Antibody Fv substitutions against a bacterial DUF3791 domain-containing protein

Target, a DUF3791 domain-containing protein from bacteria (possibly a single domain): MKEALEKKNTNRELEFTIFCIESLAEALHQDGATVYQALSREKNLIQNYIIPEYEVLHTQGKDYIVEELLRVMKDWGISL

Starting Fv, with heavy (HC) and light (LC) chains each numbered sequentially: VH: QVQLQESGPGLVKPSQTLSLTCSFSGFSSSSYGVSMGWIRQPSGKGLEWLAYIGGFRLIGYNPSLKSRLTISKDTSKNQVSLKITSVTAADTAVYFCARLSDGSFEYWGQGTLVTVSS VL: DIQMTQSTSSLSASVGDRVTITCRASQRIDDKFAWYQQKPGKAVKLLIFYTSNLQSGVPSRFSGSGSGTDYTLTISSLQQEDFATYFCQQLSGTVITFGQGTKLEIK

Here is the predicted structure of the unmutated complex.
Amino acid sequence: MKEALEKKNTNRELEFTIFCIESLAEALHQDGATVYQALSREKNLIQNYIIPEYEVLHTQGKDYIVEELLRVMKDWGISL
Amino acid sequence: QVQLQESGPGLVKPSQTLSLTCSFSGFSSSSYGVSMGWIRQPSGKGLEWLAYIGGFRLIGYNPSLKSRLTISKDTSKNQVSLKITSVTAADTAVYFCARLSDGSFEYWGQGTLVTVSS
Amino acid sequence: DIQMTQSTSSLSASVGDRVTITCRASQRIDDKFAWYQQKPGKAVKLLIFYTSNLQSGVPSRFSGSGSGTDYTLTISSLQQEDFATYFCQQLSGTVITFGQGTKLEIK
């Protein structure tokens, strides 16, 4: 059972975050767990970028999202 | 209570830069930033989207006006600003700010009239 | 650019009528589509978002539908306060486009 499914607004952002992680993992040839830890441990790109920019980012295509997130990772000094 | 208020110069001379400010308050105390946009309406005409700015830094501009537009945000003051350079009479309109949510403008200000005239 | 066309600029109807306002996109769009109501002297009001979701506080007589290029706003039983101008709106990529508006007048 999915533990946080009753939080509908949170579910949309979580689903998008999972999409972002999976899309980055594909582009970087890494597993999802490695990407997740990189995005959540240091500057917390998930909480400090993906979530605040959800309203704009989620309307974009996969290639745009991946390119933007790679740019932010570079700008913020995040590496795998 | 949700409140959105546009502030503008009322009258601007041609070729000058039009500056607008939107002050907003009353949105929920979420950890997310507030996304805002600007829309204008010339007298007797339809709505024209100008720009939006996301919770942090992402921006969209109307492609036909992009070279003349600058949107910015002051999170500490709950303000979003729009500048339009090199104005002409075609820029005479009522200017609205509105909260962008889920691809739609959920709450709108009452609008501020800007007239471009010599 | 995607253009949104509301082919009817003005529509006359009577209280109690079922009214349908249409909007057509110049190419296929996704579900980030909305309807707005504008009355003189009042703030613009969001009615429908994501094509068919009713905004909080909007009466249930309003409904939206559509997919691809063809979208509709329906008022099931027109009320006196529904006389206004209605705009459609889409978001594709980073670009937002409004339709030209349909003015709904009392007959």

All structures and binding outcomes here were computed, and none was measured.

1. The first round made HC Y32N in CDR-H1, where the tyrosine hydrogen-bonded to target E13 and packed against E13 and I51. Modelling suggested essentially unchanged binding, so the starting design remained the current lead. The asparagine only grazed both residues, and HC R57 lost its salt bridge to target D75. These contacts appeared dispensable.

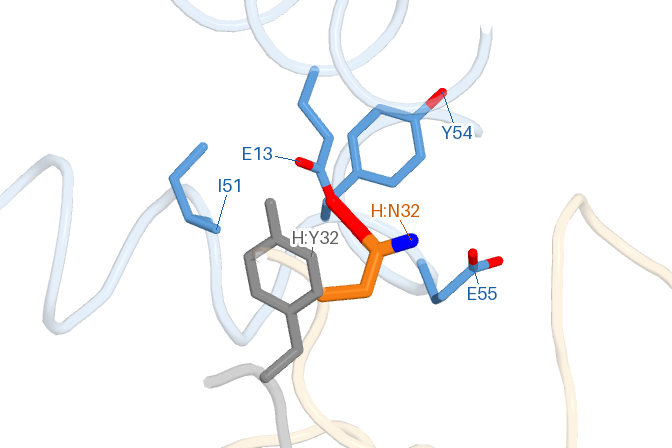
HC Y32N near target E13, I51, Y54 and E55, with the old side chain gray, the new one orange and target residues blue. Dashes in these pictures mark polar contacts in a single prediction; a bond that most other predictions lack is treated as absent in the text.

2. HC S101G removed a CDR-H3 side chain that lightly touched target E55. There was reason to expect weaker binding, and the serine stayed. The variant could not be placed reliably on the target, perhaps because glycine made the loop more flexible.

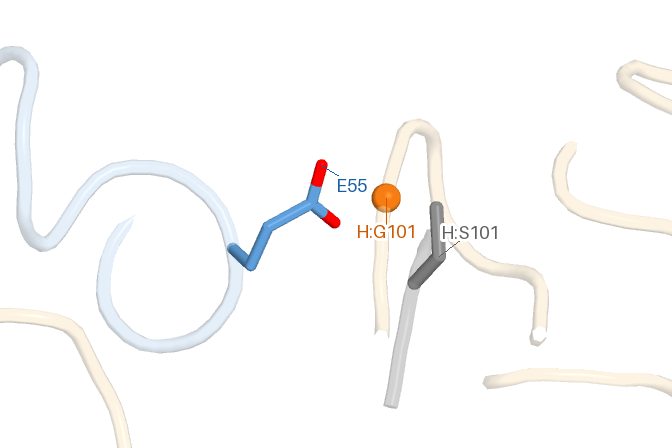
HC S101G beside target E55.

3. HC G103A added a methyl group at a CDR-H3 position with no consistent target contact. Predicted binding was better than that of the current lead, and the substitution was carried forward. The alanine backbone hydrogen-bonded to target E55, although HC R57 lost its salt bridge to target D75. Alanine allows fewer backbone conformations than glycine and may have steadied the loop against E55.

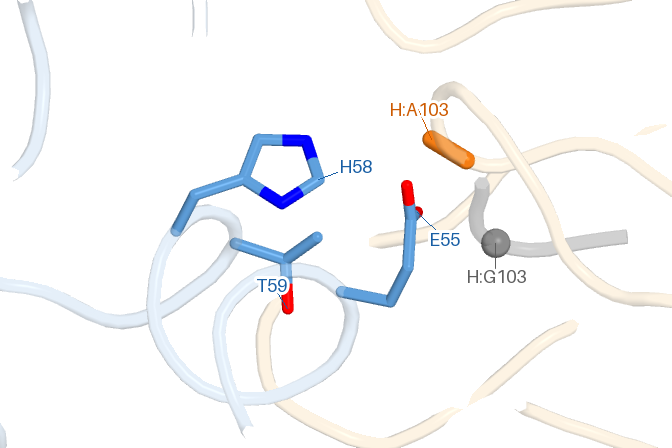
HC G103A with target E55, H58 and T59.

4. HC F56I replaced a CDR-H2 phenylalanine that lay against target Y49 and E53 and made a backbone hydrogen bond to E53. Computed binding was much tighter, and this variant became the current lead. Isoleucine kept those contacts and added target P52. Nearby, HC L58 packed against target E68, and HC R57 regained its bridge to target D75 while approaching the like-charged R71. The branched side chain probably seated the whole loop better than the ring had.

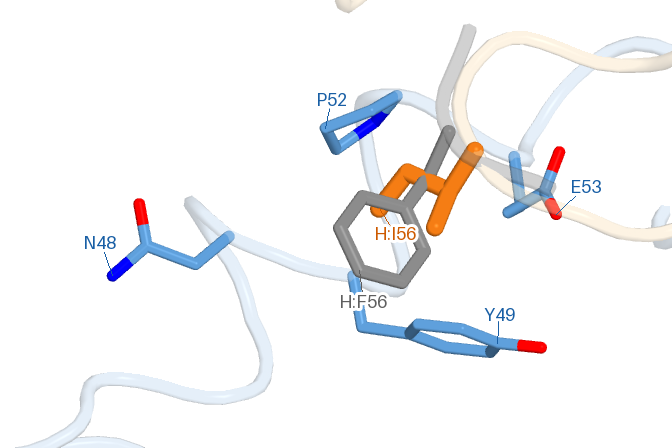
HC F56I with target N48, Y49, P52 and E53.

5. This round combined HC I56P, HC D102R and LC T94R. HC I56 had packed against target Y49, P52 and E53, HC D102 had made a backbone hydrogen bond to the like-charged target E55, and LC T94 had grazed target Q60. The predicted effect was unfavorable, and none was kept. In a different pose, HC R102 formed a salt bridge to target E13, packed against I51 and bonded backbone to backbone with P52. HC P56 only brushed target E68, as LC R94 did T59 and Q60. Lost CDR-H2 packing may have contributed, but no substitution could be singled out.

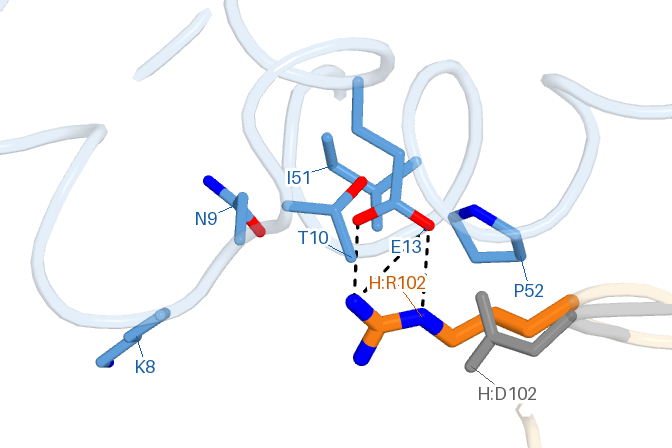
HC D102R near target E13, I51 and P52, with the old binder laid onto the new pose.

6. HC L58H changed a CDR-H2 leucine that packed among target E53, V56, L57 and E68, with its backbone bonded to E53. Modelling suggested far poorer binding, so leucine stayed. No dependable pose emerged. A polar, flat ring probably suited this partly hydrophobic patch badly.

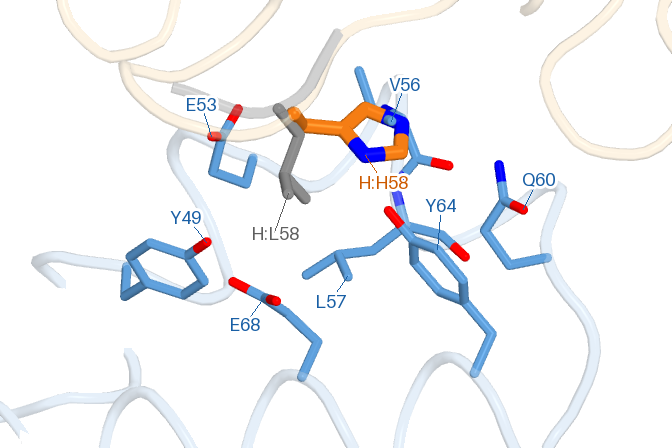
HC L58H near target E53, V56, L57 and E68, with the variant laid onto the earlier pose.

7. HC A103L enlarged the alanine whose backbone bonded to target E55. Much weaker binding was expected, and alanine was retained. Leucine pressed against target H58 and T59, but the E55 bond disappeared, as did a hydrogen bond from HC R57 to target Y49. The site seemed to have room for a methyl group, while more bulk displaced the backbone.

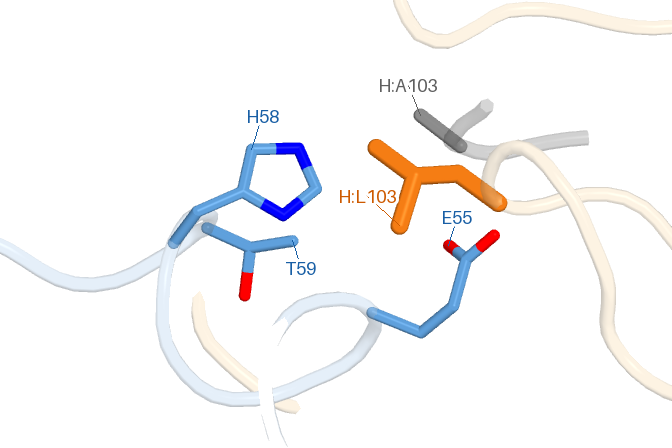
HC A103L with target E55, H58 and T59.

8. LC L91V shortened a CDR-L3 side chain resting on target T59. Modelled binding surpassed that of the current lead, and valine was adopted. It still contacted T59, while LC K32 gained packing against target H58. The smaller residue may have let the light chain settle closer.

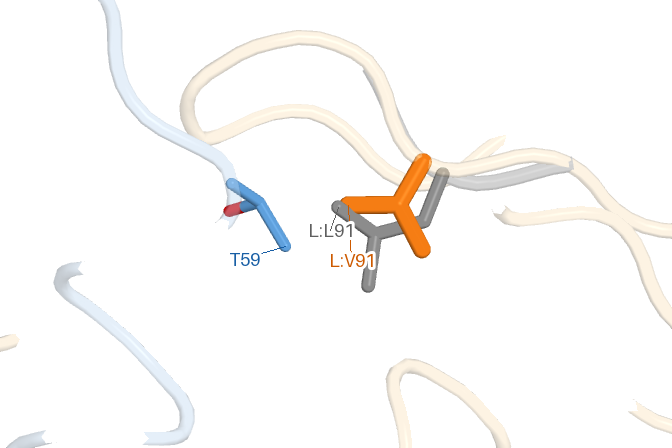
LC L91V beside target T59.

9. LC F49Y added a hydroxyl to a framework residue that just reached target L5. Computed binding was about the same, and phenylalanine stayed. Tyrosine had no stable target contact, consistent with a peripheral position. Elsewhere, HC G55 gained a backbone hydrogen bond with target P52, and HC Y32 lost its packing against target I51.

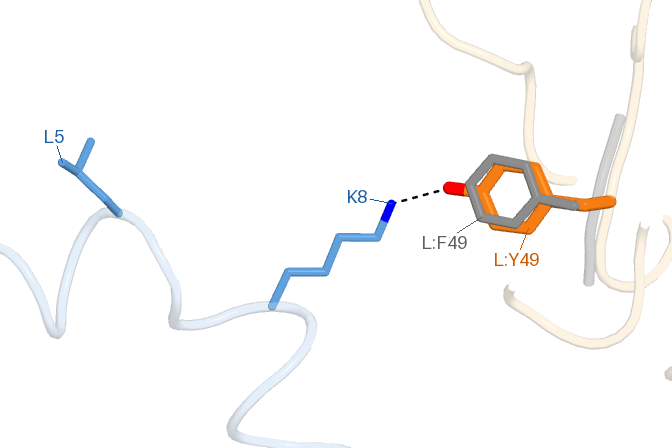
LC F49Y with target L5 and K8.

10. HC Y32R, HC G55A and HC S104A were made together. The tyrosine had packed against target I51, the glycine backbone had bonded to target E53, and the serine had grazed target E55. The predicted effect was favorable, and all three entered the current lead. HC R32 formed salt bridges to target E13 and E55 and packed against E13 and Y54, while both alanines kept their predecessors' contacts. HC G33 gained a backbone bond with target P52, LC D31 gained a salt bridge to target R12, and HC R57 traded its hydrogen bond to target Y49 for packing. A positive charge between two glutamates was a plausible reason, but no variant isolated it.

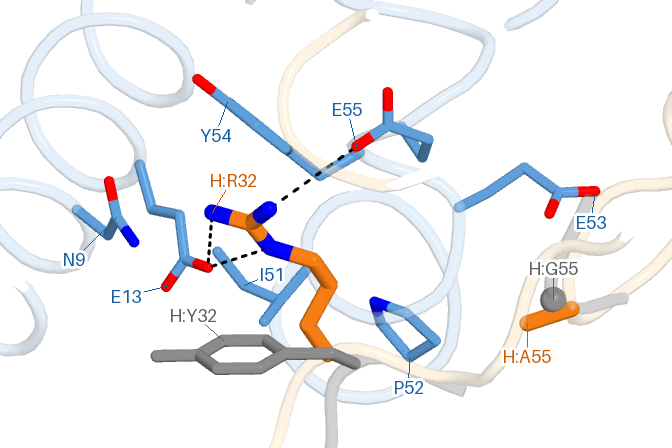
HC Y32R and HC G55A near target E13, I51, P52, E53, Y54 and E55.

11. LC T94D put an acid in place of a CDR-L3 threonine that by now hydrogen-bonded to target Q60. The calculation suggested far poorer binding, and threonine was kept. Aspartate paired with target K43 in a shifted pose, while LC D31 lost its bridge to target R12 and LC G93 its backbone-to-backbone bond with target T59. The new ion pair apparently could not offset the disturbed light-chain contacts.

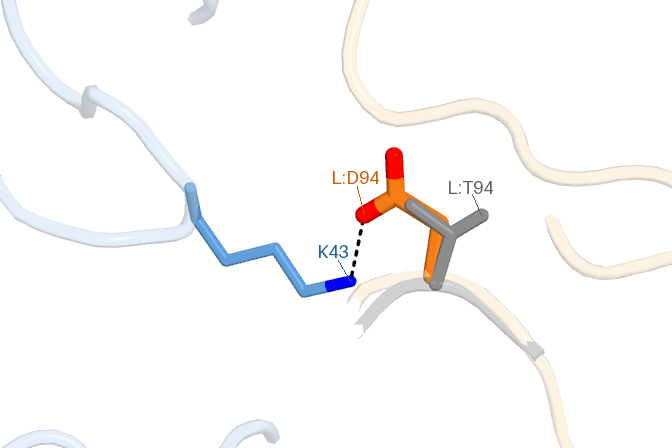
LC T94D and target K43, with the old binder laid onto the new pose.

12. HC G54R placed a long, charged side chain at a CDR-H2 glycine that lightly touched target E53 and V56. There was reason to expect much weaker binding, so the current lead stood. No reliable pose was found, possibly because arginine did not fit where the loop ran close to the target.

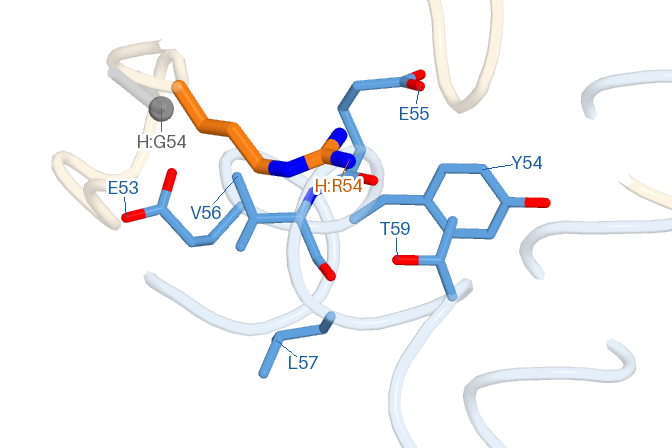
HC G54R near target E53, Y54, E55 and V56, with the variant laid onto the earlier pose.

13. HC G54L gave the same glycine, beside target E53 and V56, a hydrophobic side chain. Predicted binding was far worse than that of the current lead, and glycine stayed. The pose changed, with leucine against target D75 and W76 and its backbone bonded to R71. Together with round 12, this pointed to a need for small size or glycine's backbone freedom.

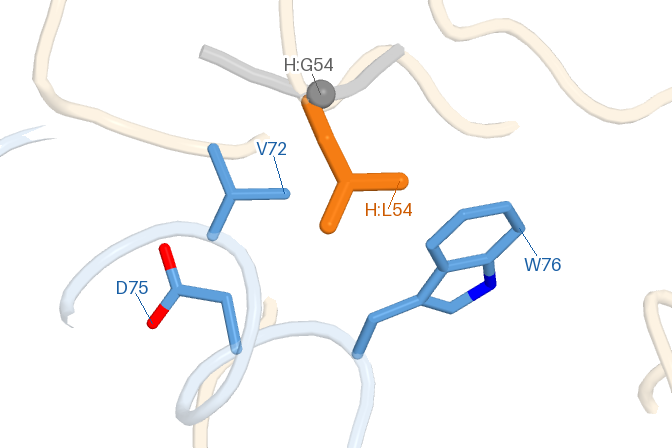
HC G54L near target V72, D75 and W76, with the old binder laid onto the new pose.

14. HC L100H replaced a CDR-H3 leucine lying against target E55. Computed binding was essentially unaltered, and the substitution was not kept. Histidine also packed against E55, so this contact seemed less selective than that of HC L58.

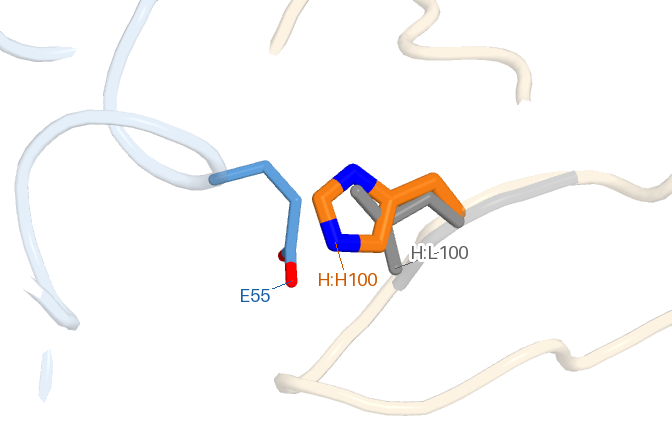
HC L100H beside target E55.

15. HC R57K exchanged an arginine that bridged target E68 and D75, packed against Y49, bonded to E53 through its backbone and sat near R71. The predicted effect was neutral, and arginine stayed. Lysine lost both the D75 bridge and the close approach to R71 but kept the rest. Those changes may have offset each other, or both may have mattered little.

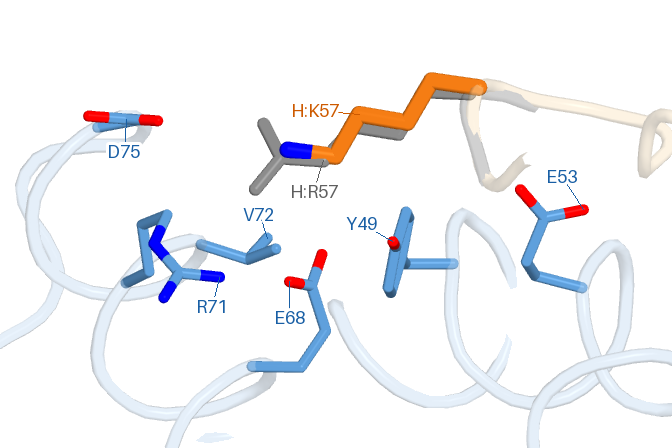
HC R57K with target Y49, E53, E68, R71 and D75.

16. HC D102Y replaced the aspartate whose backbone bonded to target E55 despite their shared negative charge. Modelling suggested little change in binding, and the current lead stood. Tyrosine kept the bond and added packing and a hydrogen bond with target N9. However, HC R32 lost its target Y54 packing and E55 bridge, and HC G33 its bond with target P52. Gains and losses probably balanced.

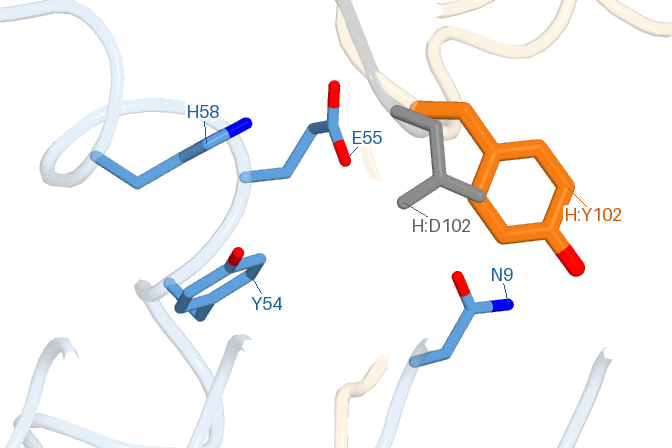
HC D102Y with target N9, Y54, E55 and H58.

17. HC I56R changed the isoleucine covering target Y49, P52 and E53. Binding was expected to be neither stronger nor weaker, and isoleucine was retained. Arginine preserved that packing and the backbone bond to E53, and hydrogen-bonded to the backbone of target N48. Its aliphatic stem likely stood in for isoleucine.

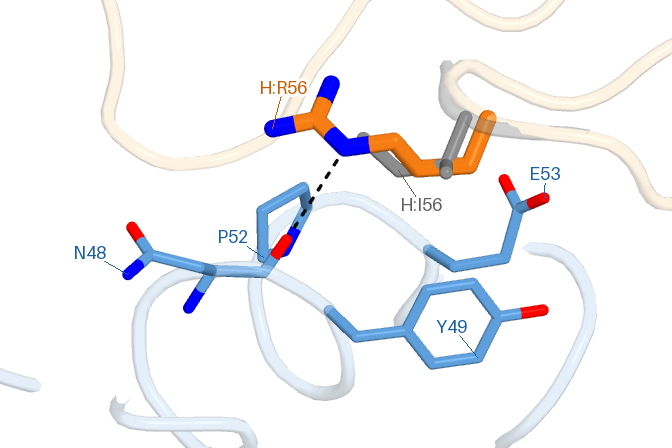
HC I56R with target N48, Y49, P52 and E53.

18. HC S31E altered a CDR-H1 serine in faint contact with target E13, I51 and P52. Predicted binding was on par with that of the current lead, which was left unchanged. Glutamate lay near the like-charged E13, but solvent at the interface edge may have softened the repulsion.

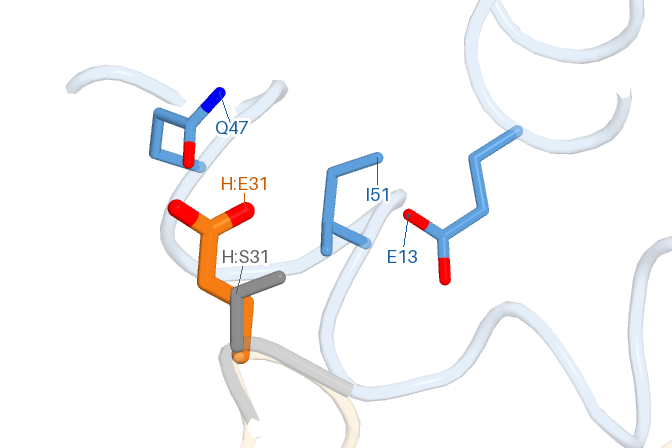
HC S31E with target E13, Q47 and I51.

The best design overall came from round 10 and carried HC Y32R, G55A, F56I, G103A and S104A with LC L91V. It had a confidently modelled interface and was predicted to bind far better than the start.

Its sequence: VH: QVQLQESGPGLVKPSQTLSLTCSFSGFSSSSRGVSMGWIRQPSGKGLEWLAYIGAIRLIGYNPSLKSRLTISKDTSKNQVSLKITSVTAADTAVYFCARLSDAAFEYWGQGTLVTVSS VL: DIQMTQSTSSLSASVGDRVTITCRASQRIDDKFAWYQQKPGKAVKLLIFYTSNLQSGVPSRFSGSGSGTDYTLTISSLQQEDFATYFCQQVSGTVITFGQGTKLEIK

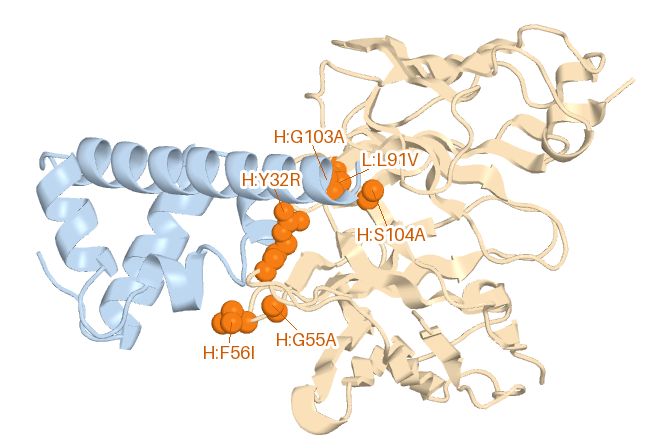
The final complex, with the target pale blue, the binder pale orange and side chains that differ from the start as orange spheres.

The predictions favored a binder that followed the target from P52 to Q60 with backbone hydrogen bonds: HC G33 to P52, HC 55–58 to E53, HC 102–103 to E55, and LC G93 to T59 and Q60. Packing favored leucine at HC 58, isoleucine or arginine over phenylalanine at HC 56, and valine over leucine at LC 91. Small residues suited the apparent tight spots, with glycine at HC 54 and alanine at HC 103. Arginine or lysine at HC 57 paired with target E68, and arginine at HC 32 paired with target E13 and E55, though it was tested only in combination.

The predictions disfavored bulk at HC 54 or HC 103, histidine at HC 58, glycine at HC 101 and aspartate in place of LC T94. New side-chain contacts did not pay off when the backbone bonds along this stretch of the target were lost in exchange.